The target is a coiled-coil domain-containing protein from Bacteria, and the binder is a nanobody (VHH).

Target sequence: MSKKDELVHEIKAQIDEWSAEIEILEKQIEKAKPDIKVKQEEQLSLLRNKYYEAKQKLLDVQSSSEEAWDDIKEGIEDSWKSIQSAFSKALLRFK

Starting design: QVQLQESGGGLVQAGDSLRLSCAASGRTDSTKAMGWFRQAPGKEREFVAGITLRNGITHYADFVKGRFTISRDNVKNTVYLQMNSLKPEDTAVYYCAAGKSLLAARSGDYVDYWGQGTQVTVSS

Predicted structure:
Amino acid sequence: MSKKDELVHEIKAQIDEWSAEIEILEKQIEKAKPDIKVKQEEQLSLLRNKYYEAKQKLLDVQSSSEEAWDDIKEGIEDSWKSIQSAFSKALLRFK
Amino acid sequence: QVQLQESGGGLVQAGDSLRLSCAASGRTDSTKAMGWFRQAPGKEREFVAGITLRNGITHYADFVKGRFTISRDNVKNTVYLQMNSLKPEDTAVYYCAAGKSLLAARSGDYVDYWGQGTQVTVSS
């Protein structure tokens, strides 16, 4: 499996896991009391934004040629790590 | 179907350590997180710790305060809970849990599979 293919696989796996987390949070927010719900929806919005950034990153990686990959891979990997860090922080702080 | 088998419980004194193990077997493809809950007599079952199996992200209940550490061995399909500085209030049945997400393992309502539980008793 190429380095590009490994990253595609990693991003897909993370997107699937994040989708499941978001679905569970949506159900929890639906049951939440009104005074908590507004803050939880703000936290969920941040998670959704990072989820959509991850989906866009997947498309960027998939659309790159193998020849161009060496030129862009470091920037893509750094961007991906930033997205993962932001999602993980938001998820762990969700209350 | 996933089967979870806990081990490592017992009777110890305050300040002691224990290591719990939970081995998962069966069709584990849909299991993405594992963790531990506990239930003390007369109390509701509560989340203790959880870990994602693919990349090892951990989460702990606030009461853990650094005393417990969850880890995984994906070759053995096993998770561990290292419990240090045990207190009498840690006395409970400890249940292994498995599910699709870290929050599912935290919530209990979204846990797909439970173990039978292992008793931990901490005497003062």

Nobody has measured binding here: both the structures and the effects described below are the output of a structure prediction model.

The first variant carries two mutations, R54Y in CDR2 and L103D in CDR3, and its predicted affinity decreases sharply. In the starting design, the binder's Arg54 forms salt bridges with the target's Glu10 and Glu17, hydrogen-bonds to Gln14 and lies against Ala13 and Gln14. Leu103 sits against the target's Glu21, Leu25 and Leu91, while its backbone hydrogen-bonds to Glu21. The model finds no placement for the variant that it trusts, so there are no new contacts to read. A likely reason is charge: tyrosine can't replace arginine's pairing with glutamates, and aspartate puts a negative charge beside leucines and Glu21. This pair can't say how much each mutation contributes. The starting design stays the working design.

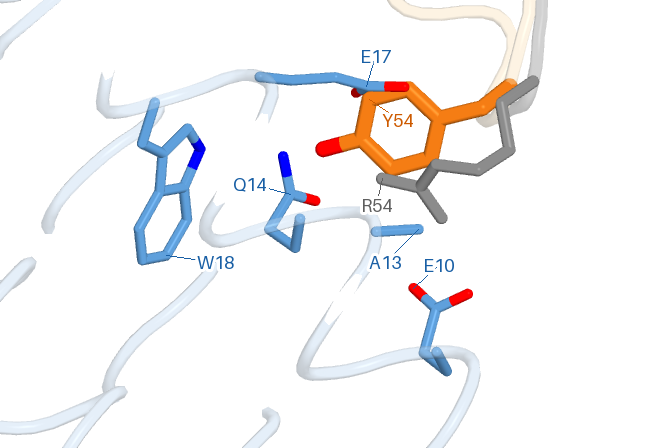
Close-up of R54Y laid onto the earlier design's pose, with the old side chain gray, the new one orange, and the target's Glu10, Ala13, Gln14, Glu17 and Trp18 blue. Only one of the repeated predictions is pictured each time, with dashes for its possible hydrogen bonds; the discussion ignores those that don't recur across predictions.

Next comes R106Y, in CDR3, and predicted affinity increases sharply. The binder's Arg106 makes only marginal contact with the target's Leu91 and Phe94; Tyr106 settles against Leu92. The whole pose shifts as well. The binder's Leu102 now reaches the target's Glu17 and Glu21, and Ser101 moves from Glu21 to Ile24, while Leu103 loses Leu25 and Tyr110 loses Ile24. An aromatic ring probably suits this leucine-rich stretch better than a charged side chain does, though the shift makes it hard to credit one contact. R106Y is carried forward.

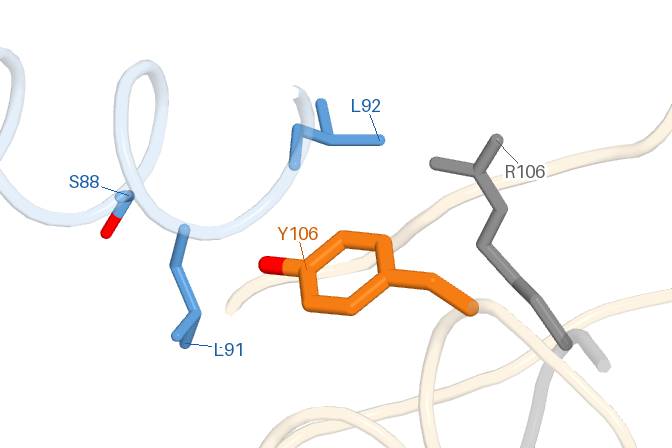
Close-up of R106Y, with the old binder laid onto the new pose and the target's Ser88, Leu91 and Leu92 drawn.

The variant with Y110S, late in CDR3, comes out with a clear increase in predicted affinity. Before the change, the binder's Tyr110 packs against the target's Gln28 and hydrogen-bonds to it. Ser110 has little more than a passing contact there, so the gain doesn't come from position 110 itself. Elsewhere, the binder's Leu103 regains the target's Leu25 and Tyr106 adds Leu91 to its contacts. One reading is that the smaller side chain lets the rest of the loop sit closer to the leucines. Y110S joins the working design.

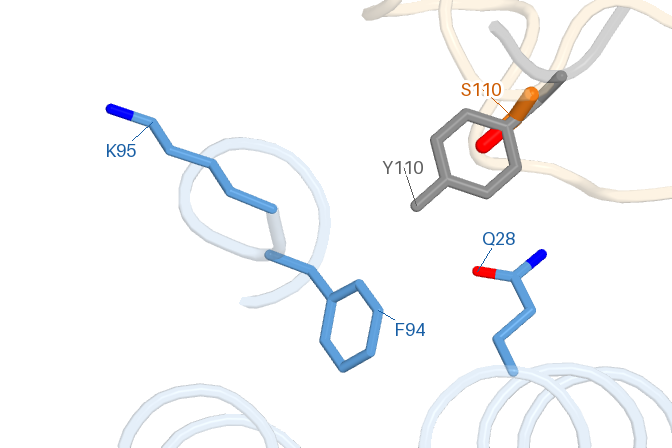
Close-up of Y110S, with the target's Gln28, Phe94 and Lys95 drawn.

I57Q in CDR2 and S101R in CDR3 are made together, and again predicted affinity increases clearly. The binder's Ile57 hardly meets the target's Ser88, whereas Gln57 packs against it. Ser101 has a hydrogen bond to the target's Glu21; Arg101 has a salt bridge with that same glutamate, a hydrogen bond to Gln28 and packing against Glu21 and Ile24. The binder's Lys32 also gains Glu17, and Tyr106 gains Lys95. There are costs: Arg54 gives up its salt bridge with Glu10 and its hydrogen bond to Gln14, and Leu103 loses Leu25. Arginine's positive charge beside Glu21 is a plausible contributor, but the two mutations aren't separated. Both are kept.

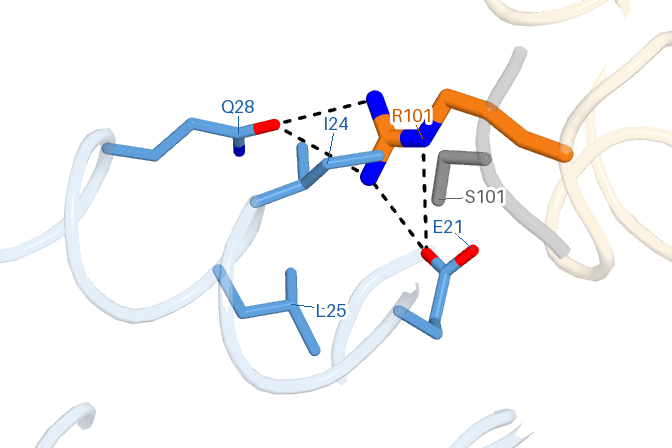
Close-up of S101R, with the target's Glu21, Ile24, Leu25 and Gln28 drawn.

Y106H revisits the CDR3 position that already changed from arginine, and predicted affinity decreases sharply. In the working design, the binder's Tyr106 packs against the target's Leu91, Leu92 and Lys95 and hydrogen-bonds to Ser88. His106 keeps the two leucines but loses Ser88 and Lys95. The binder's Lys32, Gln57 and His59 also lose their contacts with Glu17, Ser88 and Leu92, respectively. Arg54 recovers Glu10 and Gln14, and Phe47 picks up Leu92, without rescuing the prediction. Histidine's smaller ring probably covers this patch less fully than tyrosine. Tyr106 stays.

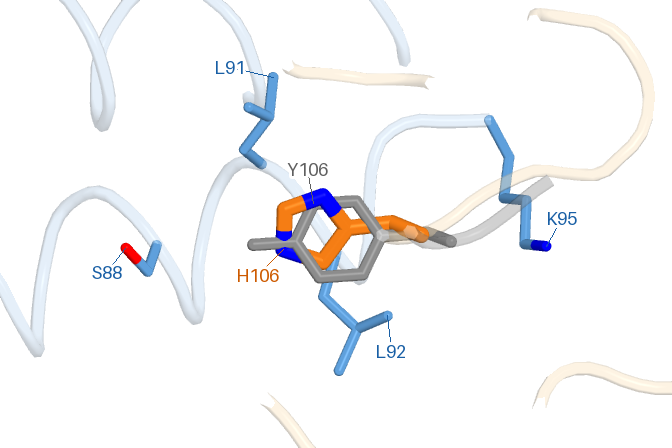
Close-up of Y106H, with the target's Ser88, Leu91, Leu92 and Lys95 drawn.

The next variant pairs K32S in CDR1 with R101N in CDR3, and the result is a sharp decrease in predicted affinity. The binder's Lys32 lies against the target's Glu17, and Arg101 is the residue paired with Glu21 and hydrogen-bonded to Gln28. With both replaced, the model no longer commits to a binding pose. Each mutation swaps a positive side chain for a shorter neutral one near a glutamate, which may be the problem, but the pair doesn't show which loss matters more. The working design is unchanged.

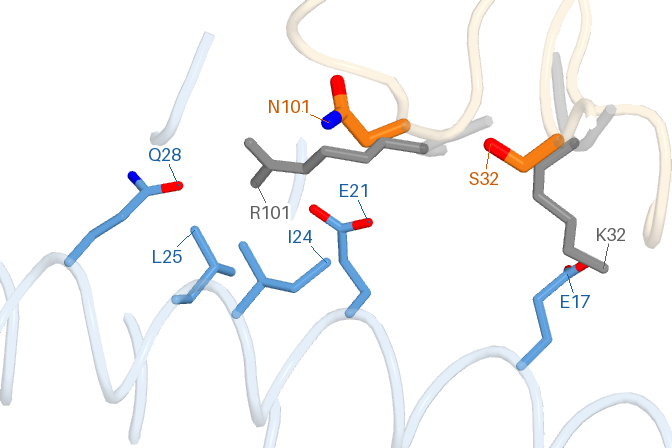
Close-up of R101N and K32S laid onto the earlier design's pose, with the target's Glu17, Glu21, Ile24, Leu25 and Gln28 drawn.

L102W, in CDR3, gives another sharp decrease in predicted affinity. The binder's Leu102 packs against the target's Glu17, Glu21 and Leu91, and its backbone hydrogen-bonds to Glu21. For Trp102 the prediction offers no dependable pose, so the fate of those contacts is unknown. Both side chains are hydrophobic, so size is the more likely issue: tryptophan is much bulkier and may not fit where leucine does. Leu102 stays.

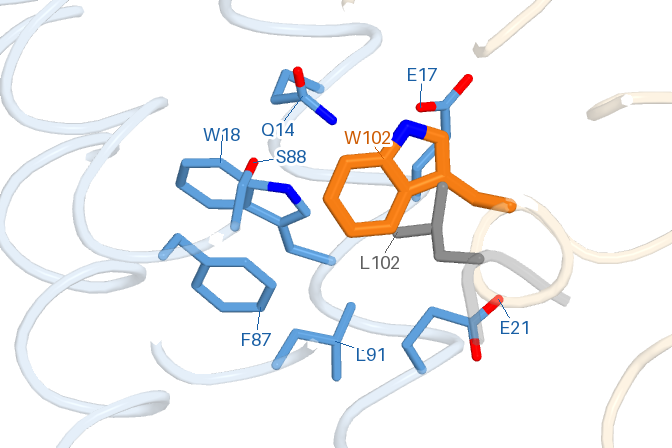
Close-up of L102W, with the target's Gln14, Glu17, Trp18, Glu21, Phe87, Ser88 and Leu91 drawn.

With N55L, in CDR2, predicted affinity decreases sharply. The binder's Asn55 hydrogen-bonds to the target's Gln14. Leu55 instead packs against Glu10, Ala13 and Gln14, so it actually touches more of the target. Its neighbor pays for this: the binder's Arg54 loses its salt bridge with Glu17 and its packing on Gln14, and Lys32 loses Glu17. New contacts from Gln57 to Gln14 and from Tyr106 to Ser88 don't make up for it. The likeliest explanation is that the new side chain disturbs Arg54. Asn55 stays.

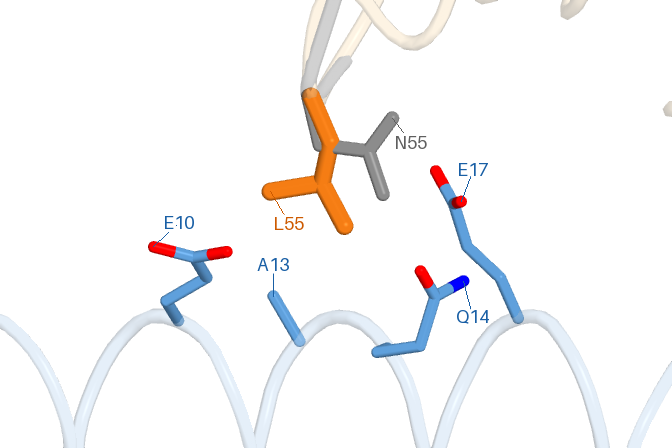
Close-up of N55L, with the old binder laid onto the new pose and the target's Glu10, Ala13, Gln14 and Glu17 drawn.

N55F is combined with L103W in CDR3, and predicted affinity decreases sharply here too. Phe55 spreads over the target's Glu10, Ala13, Gln14 and Glu17, in place of asparagine's hydrogen bond to Gln14. Trp103 packs against Leu91 and Leu92, where Leu103 had Leu91 and Phe94. Once more the binder's Arg54 loses both its salt bridge with Glu17 and its packing on Gln14, and Lys32 loses Glu17. Crowding of Arg54 by the large ring at 55 would fit, but L103W may also be to blame. Neither mutation is kept.

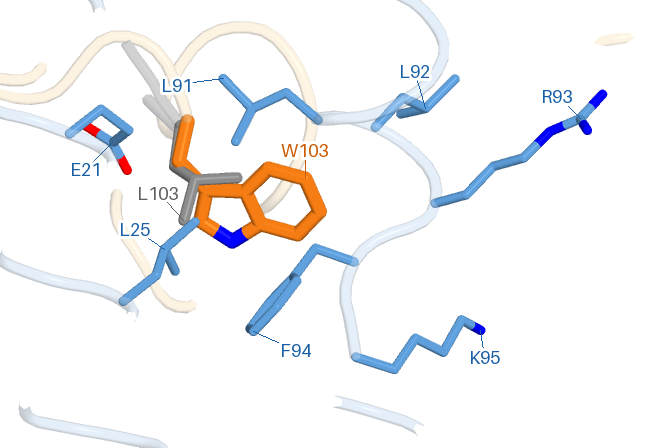
Close-up of L103W, with the target's Glu21, Leu25, Leu91, Leu92, Arg93, Phe94 and Lys95 drawn.

N55Q tries a longer amide at the same CDR2 position, and predicted affinity stays about level. Gln55 trades the hydrogen bond to the target's Gln14 for one to Ser88, and it packs against Gln84. So the particular partner seems not to matter much, as long as the side chain is a polar amide that leaves Arg54 undisturbed. With no gain to bank, the working design keeps Asn55.

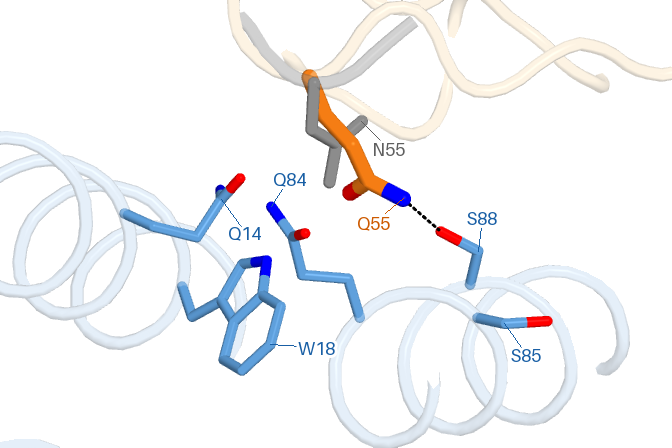
Close-up of N55Q, with the target's Gln14, Trp18, Gln84, Ser85 and Ser88 drawn.

R101H, in CDR3, brings a sharp decrease in predicted affinity. His101 still packs against the target's Ile24, but the salt bridge with Glu21 and the hydrogen bond to Gln28 are gone. The binder's Leu103 also loses Phe94. Histidine is shorter than arginine and mostly uncharged at neutral pH, so it is a weak substitute opposite a glutamate. Since this mutation is made alone, it shows that the prediction prefers arginine to histidine here. Arg101 stays.

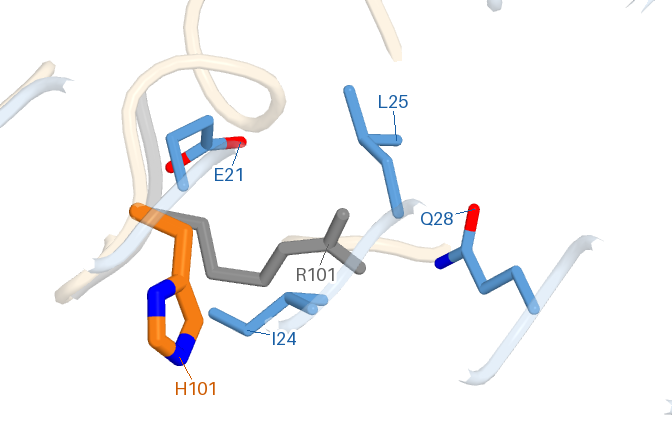
Close-up of R101H, with the target's Glu21, Ile24, Leu25 and Gln28 drawn.

S107G removes a small side chain from CDR3, and predicted affinity decreases sharply. The binder's Ser107 packs against the target's Lys95; Gly107 has no lasting contact with the target. The effects spread: Lys32 loses Glu17, Gln57 loses Ser88 and Leu103 loses Phe94, even as Arg54 regains Glu10 and Gln14 and Asn55 gains a hydrogen bond to Glu10. One small contact seems too little to explain so large a drop, and glycine's extra backbone flexibility may be loosening the loop. Ser107 stays.

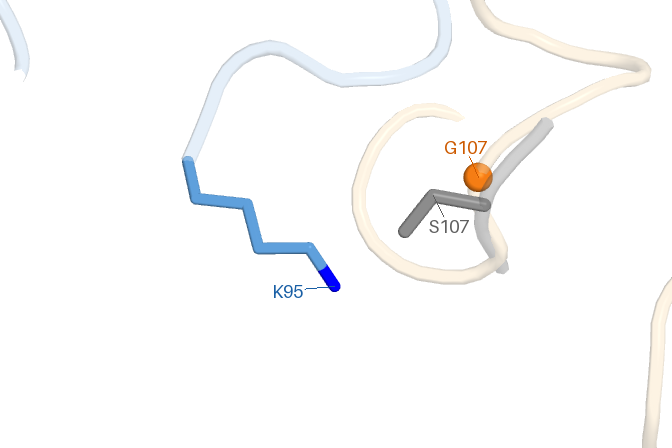
Close-up of S107G, with the target's Lys95 drawn.

S107D puts a negative charge at the same CDR3 position, and predicted affinity decreases sharply. On charge alone, aspartate near the target's Lys95 might look attractive. The model, however, gives no reliable pose for Asp107, and the contacts can't explain why. The working design keeps its serine.

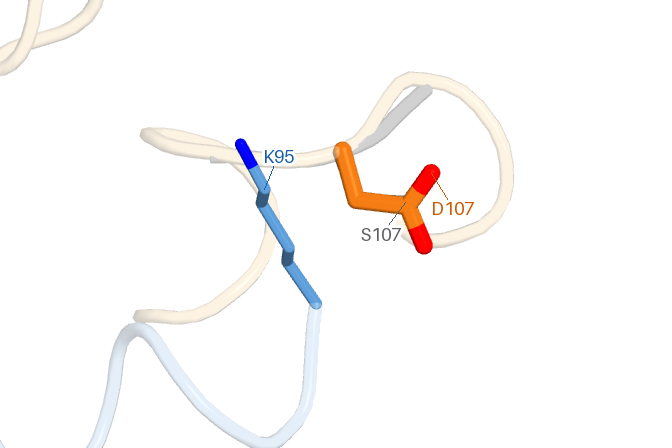
Close-up of S107D laid onto the earlier design's pose, with the target's Lys95 drawn.

R101P and Y106H, both in CDR3, are made together, and predicted affinity decreases sharply. They replace the arginine that pairs with the target's Glu21 and the tyrosine that covers Leu91, Leu92 and Lys95. The model can't place the result with any confidence. Y106H is already costly by itself, so R101P's share remains open, although proline can offer neither a charge nor a side-chain hydrogen bond to Glu21. Neither mutation is kept.

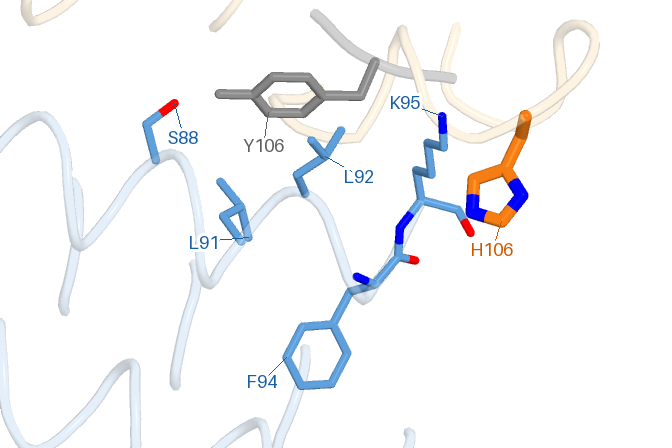
Close-up of Y106H laid onto the earlier design's pose, with the target's Ser88, Leu91, Leu92, Phe94 and Lys95 drawn.

R101Y with Y106W changes the same two CDR3 positions to other aromatics, and predicted affinity again decreases sharply. No trustworthy pose emerges, so the new contacts are unknown. Tyr101 lacks the positive charge that arginine holds near the target's Glu21, which fits the result of R101H. Whether tryptophan at 106 is harmful in its own right can't be told from this pair. Arg101 and Tyr106 stay.

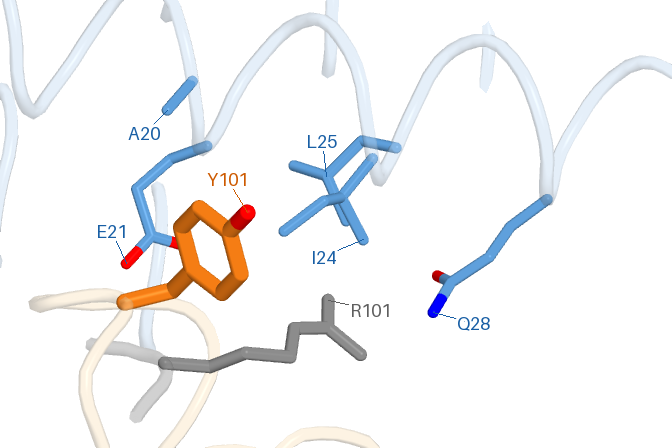
Close-up of R101Y, with the target's Ala20, Glu21, Ile24, Leu25 and Gln28 drawn.

N55H returns to CDR2, and predicted affinity decreases sharply. His55 hydrogen-bonds to the target's Gln14 and Gln84 and packs against Glu10 and Gln14, which on paper is more than Asn55 does. But the binder's Arg54 loses its packing on Gln14, and Leu102 loses Leu91. As with leucine and phenylalanine, the bulkier side chain may be displacing Arg54, though these modest losses don't fully account for the size of the drop. Asn55 stays.

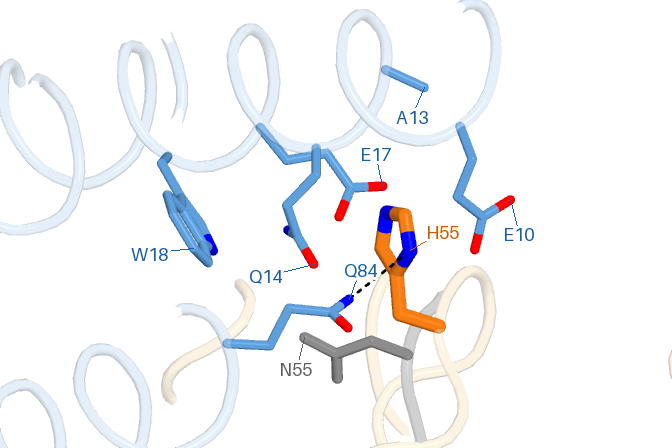
Close-up of N55H, with the target's Glu10, Ala13, Gln14, Glu17, Trp18 and Gln84 drawn.

R54Y is now made alone, and predicted affinity decreases sharply. In the working design, the binder's Arg54 has a salt bridge with the target's Glu17 and packs against Ala13, Gln14 and Glu17. Tyr54 leaves the model without a pose it can stand behind. The loss of positive charge next to Glu17 is the simplest explanation. This variant shows that R54Y is enough to cause a large predicted loss without L103D, whose own effect is still unknown. Arg54 stays.

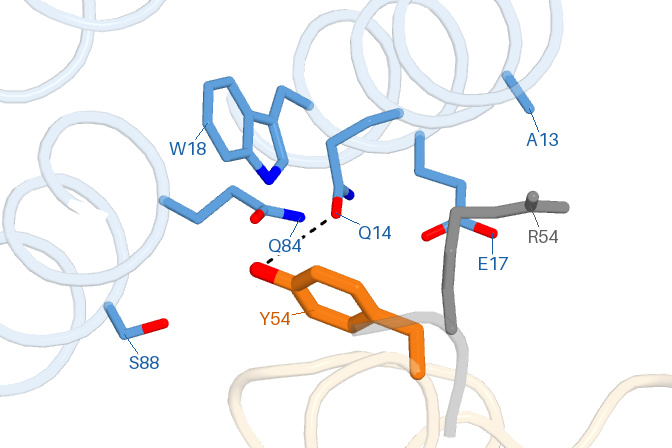
Close-up of R54Y, with the target's Ala13, Gln14, Glu17, Trp18, Gln84 and Ser88 drawn.

The best design overall is therefore the starting nanobody with I57Q, S101R, R106Y and Y110S. Its predicted affinity is far higher than that of the start, and its interface is predicted with confidence.

Final design: QVQLQESGGGLVQAGDSLRLSCAASGRTDSTKAMGWFRQAPGKEREFVAGITLRNGQTHYADFVKGRFTISRDNVKNTVYLQMNSLKPEDTAVYYCAAGKRLLAAYSGDSVDYWGQGTQVTVSS

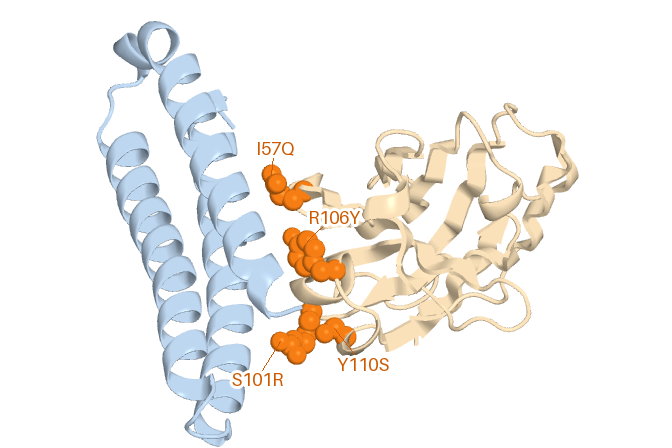
The whole final complex, with the target pale blue, the binder pale orange, and the side chains that differ from the start shown as orange spheres.

What this target seems to want is a binder that matches two kinds of surface: a row of glutamates on one helix, and a greasy patch around Leu91 and Leu92 that ends at Lys95. Against the glutamates, the predictions favor arginine at binder positions 54 and 101, facing Glu17 and Glu21; tyrosine at 54 and histidine at 101 each do badly alone. Lys32 probably helps near Glu17, but it is only tested alongside R101N. Over the greasy patch, they favor tyrosine at 106, ahead of both arginine and histidine, and leucine rather than tryptophan at 102. Leu103 looks well suited too, though it only ever changes in company.

Position 55 favors a modest polar amide, asparagine or glutamine, and bulkier or greasy side chains there tend to come with a disturbed Arg54. Serine is favored at 107 over glycine or aspartate, and at 110 over tyrosine. Gln57 comes with a gain, but shares it with S101R. The main things to avoid are giving up positive charge beside the glutamates, shrinking the ring at 106, and judging a mutation by its own new contacts alone: several variants here touch more of the target at the mutated position and are still predicted to bind much more weakly.